Researcher: The target is an FHA domain-containing protein from Cyanobacteriota, possibly just one domain of it: MMSNLPPSTASSSSPLHFLQQHPLLLDALLMNCNYDLDEVTRLIQPALAASDRCQRTPYYIQAVAVGNTHFLMTNAATVQATEITPQPSTWLVGRSPACAITIVNRLVSRCHAVIGYQTTYGFYIADLSSSNGTRVNHRRLVPSERCSLQDGDLLQLGGLKLEFFLVSQVRQLAAIDETTCY

The starting design is a 93-residue minibinder: MSSNELKKVTLDFDGVEFTFYRLSKEQKEILQELFKSKDNVTVEVDGLELKGKIKAKAKNSIVFEAEKDGKDYIGHLFLDDDSVNVDIFDITD

Computed backbone of the complex, before any changes:
Amino acid sequence: MMSNLPPSTASSSSPLHFLQQHPLLLDALLMNCNYDLDEVTRLIQPALAASDRCQRTPYYIQAVAVGNTHFLMTNAATVQATEITPQPSTWLVGRSPACAITIVNRLVSRCHAVIGYQTTYGFYIADLSSSNGTRVNHRRLVPSERCSLQDGDLLQLGGLKLEFFLVSQVRQLAAIDETTCY
Amino acid sequence: MSSNELKKVTLDFDGVEFTFYRLSKEQKEILQELFKSKDNVTVEVDGLELKGKIKAKAKNSIVFEAEKDGKDYIGHLFLDDDSVNVDIFDITD
């Protein structure tokens, strides 16, 4: 049954269409799923609905964990999701094209903040002495302070507000680990 | 870029040099005081040595900027319970 939806509904990106536009991400996800494209598509589907989770802002930064791969997605950057490098995984955020997440916004410093991941600590953000500062849930960070991030946190990069989301898809690996530990 | 391996980090504050694979409680307290009192640091990690000017300070961390061989860097040095961690970004444009 073909859709009866009105024209120009919300983006109709399928997971496959999205993945085709991000080949490095697709390669990383395929490796984590034993090259099972249907499984990759299923795992990425919740991550594609991130804008529907936005309650306080139209913008998000979402961290996605699939197996041992972590990456960021955002709708506020001019550059697509950044593939996570091996430990330590860190993403420079700012107006500069040298940033992993480039946000073209006058209220954001060239090298504004870093978002990182550490295995025992989780995701964090630190302000890199930005002109207008960084806030997490309305608290202004001391420059260089490392602040833990949790799903649903409100981020302010200068005057730009975004929500932080965390999506973890590790159930398949956890089942295997329990079996092998026997 | 190896996962979970401790890295050798060398820090120099005005000629006082420290080299770390692991960080003792006493060393951490000394570094916290140096973070408060110093404006410059030389950082060596992974074969890269940067002479940095400290831009921002917190109890367990500093942000520094450096220039070397025509490249511009920003770094975030931070202390965990038993390690010194350094994130270095090439920001040349």

Where do they meet?

Modeller: Every structure and binding effect here is computed, not measured. The binder's strands cover a largely nonpolar target patch, including Leu92, Val114 and Leu128, and the target loop from Pro143 to Arg146. Each mutant is compared with the reference, the best design so far.

Researcher: What about I62F+F89Y+D90K? Binder Phe89 rests on target Thr90, Leu92 and Val114, while Ile62 and Asp90 graze target Ser144 and Ala98, respectively.

Modeller: The mutant is predicted to be damaging and has no reliable pose. A hydroxyl may suit that nonpolar patch poorly, but no edit is isolated.

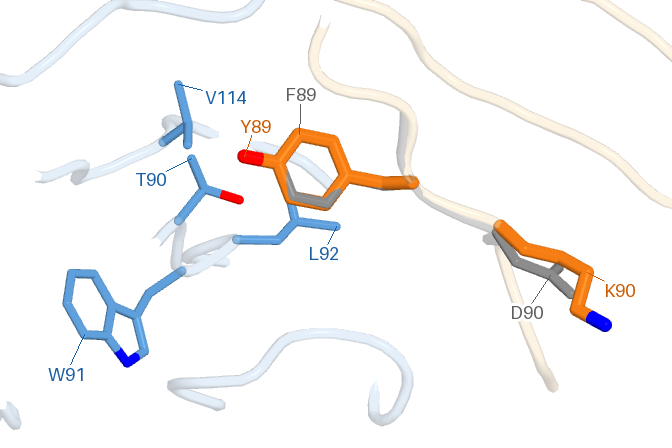
F89Y+D90K overlaid on the reference pose near target Thr90, Leu92 and Val114, with old side chains gray, new ones orange and target residues blue. Here and below, any dashes link polar atoms that lie close in one sampled model; the text follows the consensus of the predictions, so the two can differ.

Researcher: And A56S+N85Q? Binder Ala56 touches target Pro143, and Asn85 has no steady partner.

Modeller: This is expected to enhance affinity greatly and becomes the reference. Ser56 keeps the proline contact, while Gln85 hydrogen-bonds to target Gln118 and Arg146, probably through its longer reach. Binder His76 gains target Ala126, though Asp87 loses its bond to target Tyr124. Either edit could be responsible.

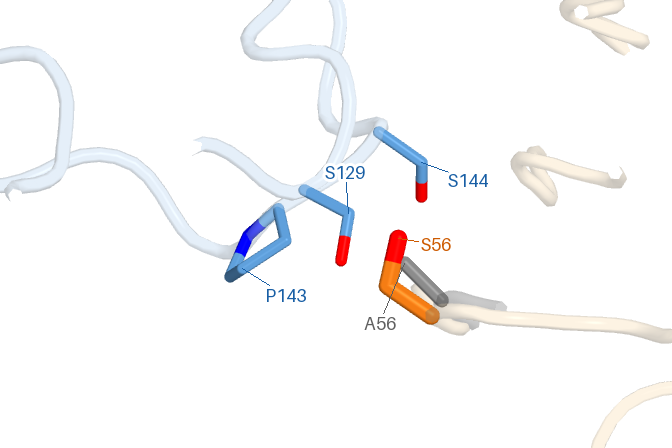
A56S beside target Ser129, Pro143 and Ser144.

Researcher: How does K55N+D80F fare? Here binder Lys55 only brushes target Ser129, as Asp80 does target Gln118.

Modeller: It is far less likely to bind, by the model. Phe80 lies against target Arg146, but binder Ser61 loses its backbone hydrogen bond to target Ser144. That loss, or removing an acid near arginine, may explain it.

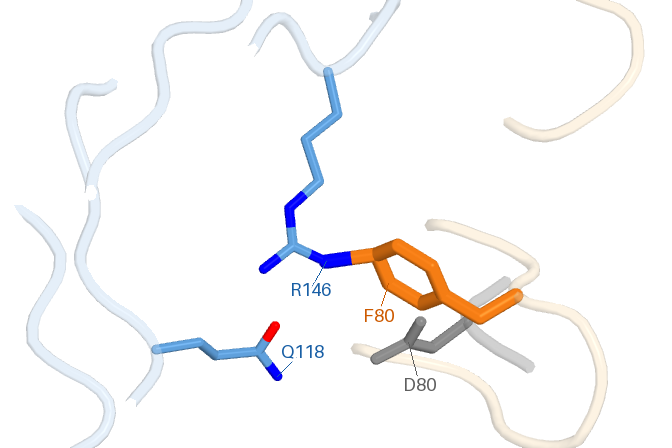
D80F with target Gln118 and Arg146.

Researcher: Q85S shortens the binder side chain bonded to target Gln118 and Arg146. What follows?

Modeller: It is expected to reduce affinity. Serine bonds to the same partners, so the contacts don't explain the decline.

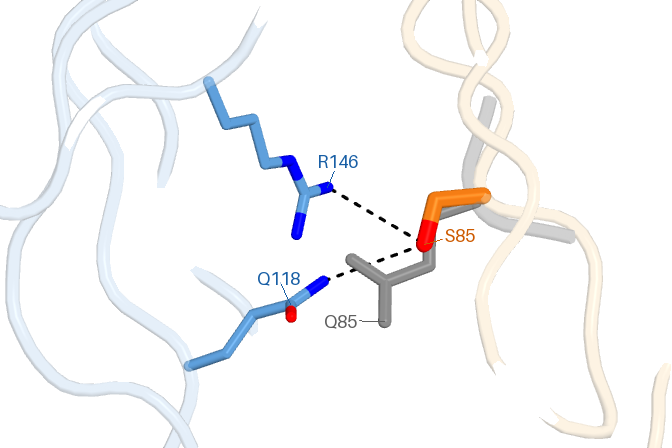
Q85S with target Gln118 and Arg146.

Researcher: What about S56Q, where the binder meets target Pro143?

Modeller: That is predicted to be severely damaging. No dependable pose emerges; perhaps glutamine is too large for the space beside the loop.

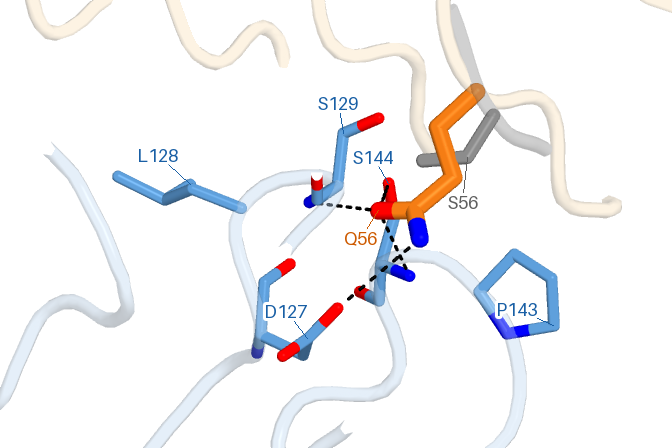
S56Q near target Leu128, Ser129, Pro143 and Ser144.

Researcher: And D93P? The binder's terminal aspartate forms a salt bridge with target Arg110.

Modeller: The edit is expected to reduce affinity sharply. The binder's placement becomes uncertain, possibly because proline's side chain cannot supply that charge pairing.

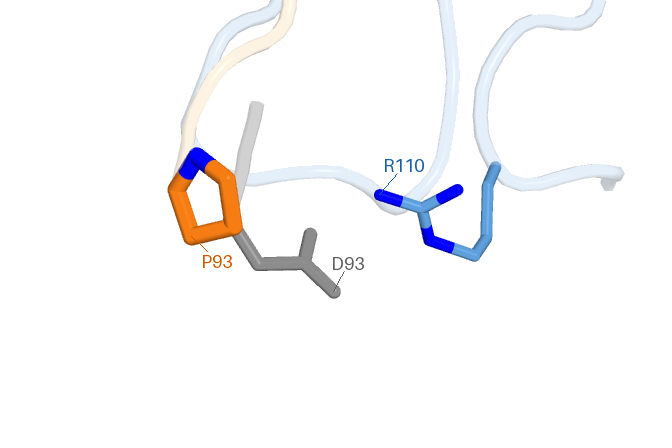
D93P with target Arg110.

Researcher: Take A58Q+F78K+F89H. Binder Ala58 makes a backbone bond to target Ser144 and touches target Glu145, Phe78 leans on target Arg146, and Phe89 covers the target's Leu92 patch.

Modeller: By the model, this mutant is much less likely to bind. It has no convincing pose. Lysine beside arginine could be repulsive, and histidine may cover the patch poorly, but the causes are inseparable.

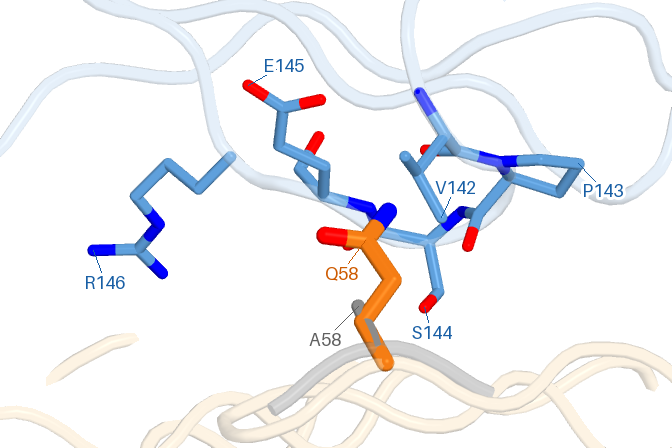
A58Q overlaid on the reference pose along target Val142 to Arg146.

Researcher: What of F18L+G52A+K57R? Binder Phe18 and Gly52 lack steady target contacts, and Lys57 skims target Val142, Pro143 and Ser144.

Modeller: Together they are predicted to be advantageous, and all three enter the reference. The contacts are essentially unchanged and offer no explanation; an effect within the binder's fold is possible.

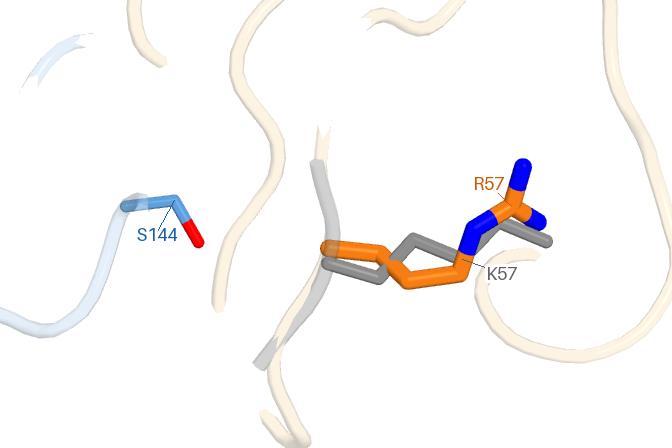
K57R beside target Ser144.

Researcher: And I62V+V63L? Binder Ile62 hardly reaches target Ser144, whereas Val63 nestles against target Leu128 and Ser144.

Modeller: The pair is predicted to be highly damaging, leaving no trustworthy pose. Leucine might overfill valine's space, although the neighbouring edit could also matter.

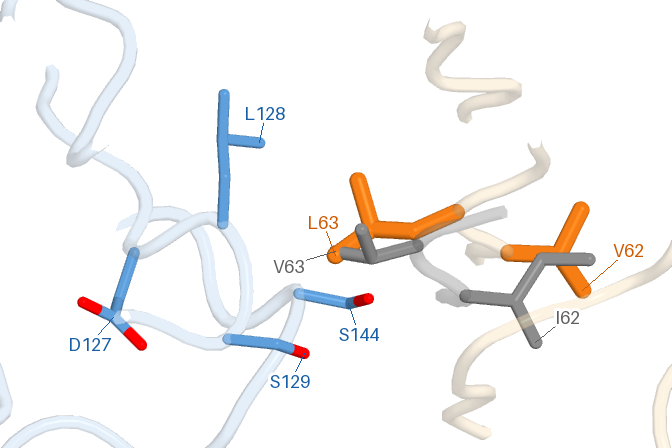
I62V+V63L near target Leu128 and Ser144.

Researcher: I91A trims a binder loop residue resting on target Cys111. Does it matter?

Modeller: It is predicted to be tolerated, with little change, and the reference stays. Ala91 only grazes target Ser96, Ala98 and Cys111, suggesting that close packing here is dispensable.

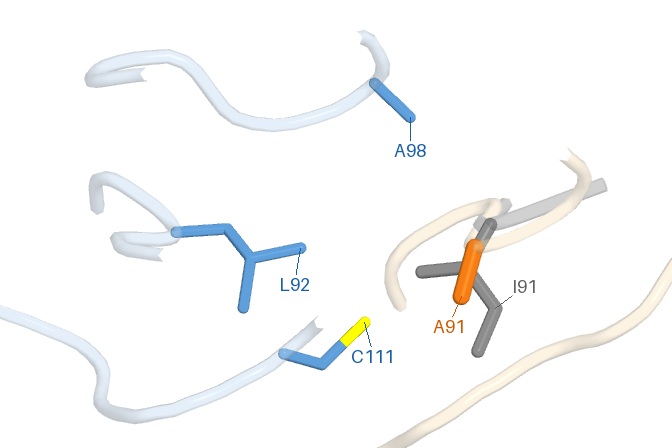
I91A with target Leu92, Ala98 and Cys111.

Researcher: What about A58P, where the binder's backbone bonds to target Ser144?

Modeller: This is expected to reduce affinity greatly. Pro58 touches target Pro143 and Ser144, but the backbone bonds from binder positions 58 and 61 disappear. Proline lacks an amide hydrogen and restricts the backbone, which probably disrupts the pairing.

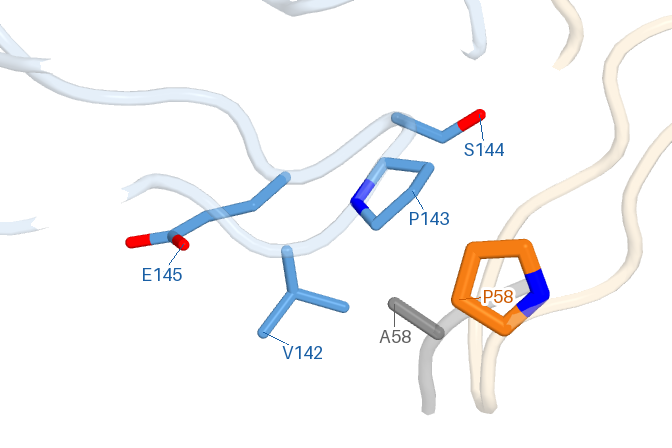
A58P along target Val142 to Glu145.

Researcher: And S56N, at the binder's contact with target Pro143?

Modeller: The mutant is far less likely to bind, by the model. Asn56 keeps that contact and hydrogen-bonds to target Ser129, yet binder Ser61 loses its backbone bond to target Ser144. As with glutamine, extra bulk may displace the strands.

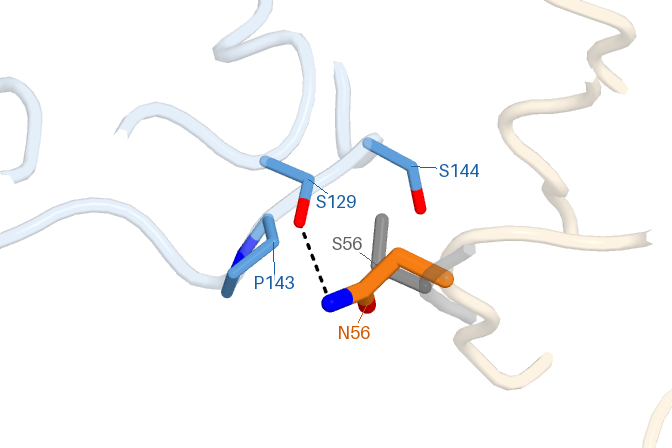
S56N with target Ser129, Pro143 and Ser144.

Researcher: Consider S3D+K55A+I74F. Binder Ser3 contacts target Gln87, Lys55 lies against target Ser129, and Ile74 sits on target Cys111 and Leu128.

Modeller: That combination is predicted to be very damaging. Its pose is unresolved. Phenylalanine could crowd the interface, but either other edit could contribute.

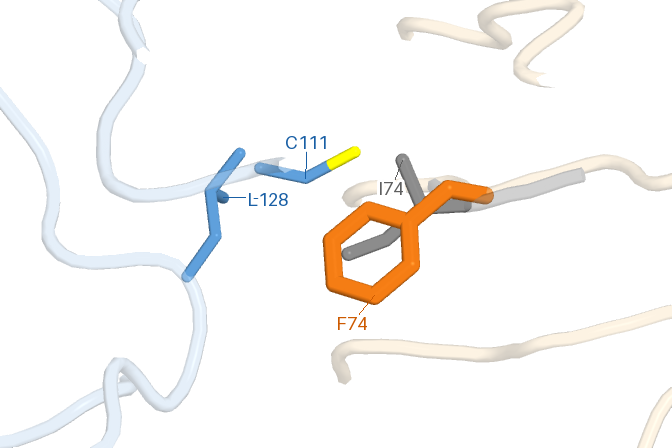
I74F with target Cys111 and Leu128.

Researcher: How about Q85L? Binder Gln85 now hydrogen-bonds to target Gln118, Tyr124 and Arg146.

Modeller: Leucine is expected to reduce affinity steeply, and no reliable pose remains. Its side chain cannot hydrogen-bond, so it probably suits these polar neighbours poorly.

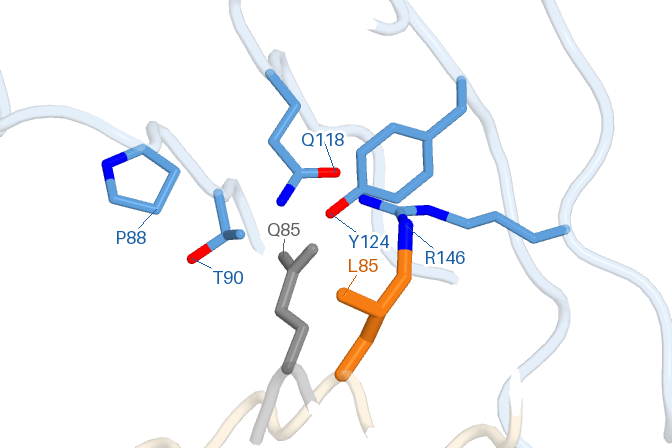
Q85L near target Gln118, Tyr124 and Arg146.

Researcher: And S61R+F89L? Binder Ser61 bonds to target Ser144 through backbone and side chain, while Phe89 covers target Thr90, Leu92 and Val114.

Modeller: By the model, it is much less likely to bind, with no settled placement. Arginine may not fit serine's niche, and leucine offers less surface than phenylalanine, but their effects cannot be separated.

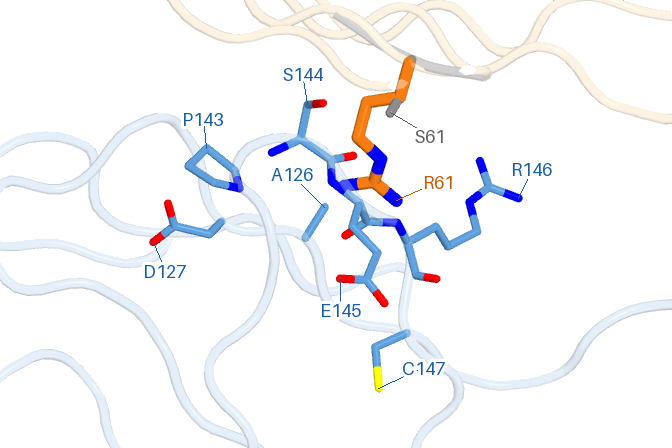
S61R overlaid on the reference pose near target Ala126, Ser144 and Arg146.

Researcher: What does D87H do? Binder Asp87 rests against target Thr90.

Modeller: It is predicted to be strongly advantageous and becomes the reference. His87 keeps that contact. Binder Phe78 gains packing against target Gln118 and Tyr124, and binder Asp80 bonds to that glutamine, while binder Gln85 loses its bonds to target Tyr124 and Arg146. Replacing the acid with a ring may let the neighbouring strand settle better.

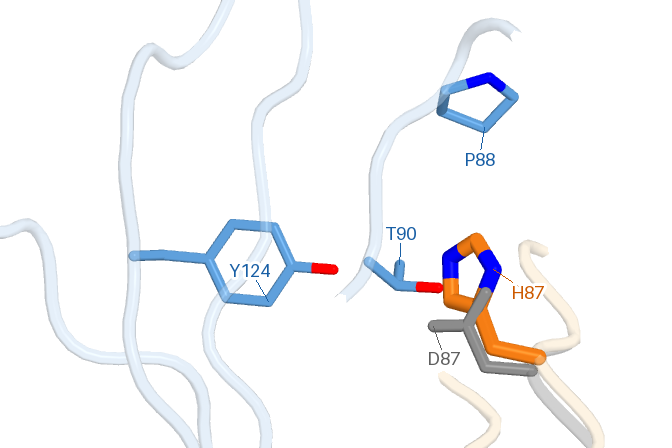
D87H with target Pro88, Thr90 and Tyr124.

Researcher: And K55V, where the binder's lysine lies against target Ser129?

Modeller: That is expected to reduce affinity substantially. Valine scarcely reaches the serine, binder Ser61 loses its backbone bond to target Ser144, and binder Phe78 leaves target Tyr124. Lysine's length may help seat the binder.

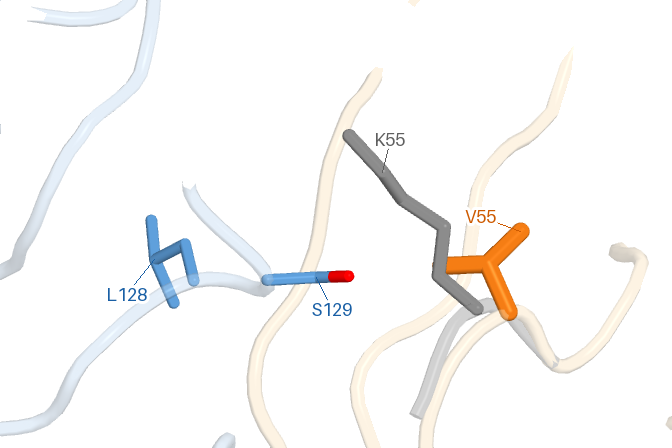
K55V beside target Leu128 and Ser129.

Researcher: What about I62Y+I74M+I91M? Binder Ile62 grazes target Ser144, Ile74 touches target Cys111 and Leu128, and Ile91 shares that cysteine.

Modeller: The mutant is predicted to be severely damaging. Met91 gains target Leu92, but Met74 loses target Leu128, and Tyr62 remains peripheral. Target Ser144 also loses a hydrogen bond with binder Ser61 and packing with binder His76. These losses may outweigh the gain, though no single edit can be blamed.

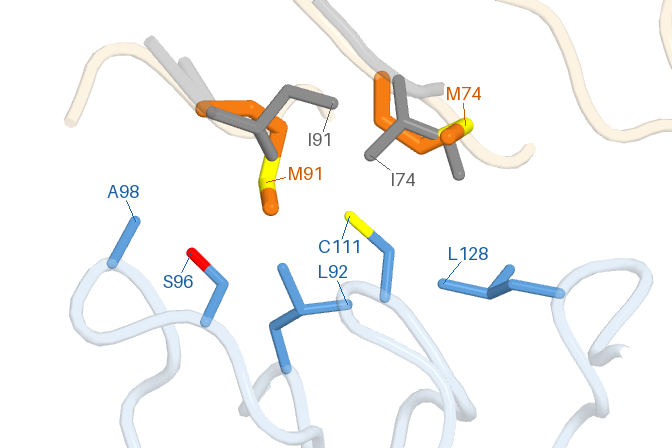
I74M+I91M near target Leu92, Cys111 and Leu128.

Researcher: Which design is best overall?

Modeller: The one carrying F18L+G52A+A56S+K57R+N85Q+D87H, which has a confidently predicted interface and is far more likely to bind than the start, by the model: MSSNELKKVTLDFDGVELTFYRLSKEQKEILQELFKSKDNVTVEVDGLELKAKIKSRAKNSIVFEAEKDGKDYIGHLFLDDDSVQVHIFDITD

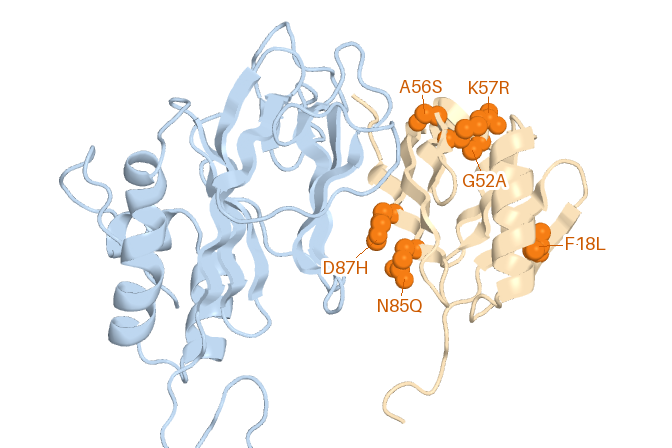
The final complex, with the target pale blue, the binder pale orange and side chains changed from the start as orange spheres.

Researcher: So what does this target want from a binder?

Modeller: The predictions favor hydrogen bonds to target Ser144 from binder Ala58, Ser61 and His76, with a small serine at binder position 56 and a long lysine at 55 beside target Ser129. They favor hydrophobic binder Val63 and Ile74 on target Leu128, and binder Phe89 over target Thr90, Leu92 and Val114. Histidine is preferred to aspartate at binder position 87. Around target Gln118 and Arg146, the favored binder offers aromatic Phe78, acidic Asp80 and polar Gln85, although that glutamine is no longer a main contact.

Binder Ile91 can shrink, but the predictions argue against extra bulk at 56, proline at 58 or 93, and leucine at 85. A new contact is not expected to compensate for disturbing the backbone pairing with target Ser144.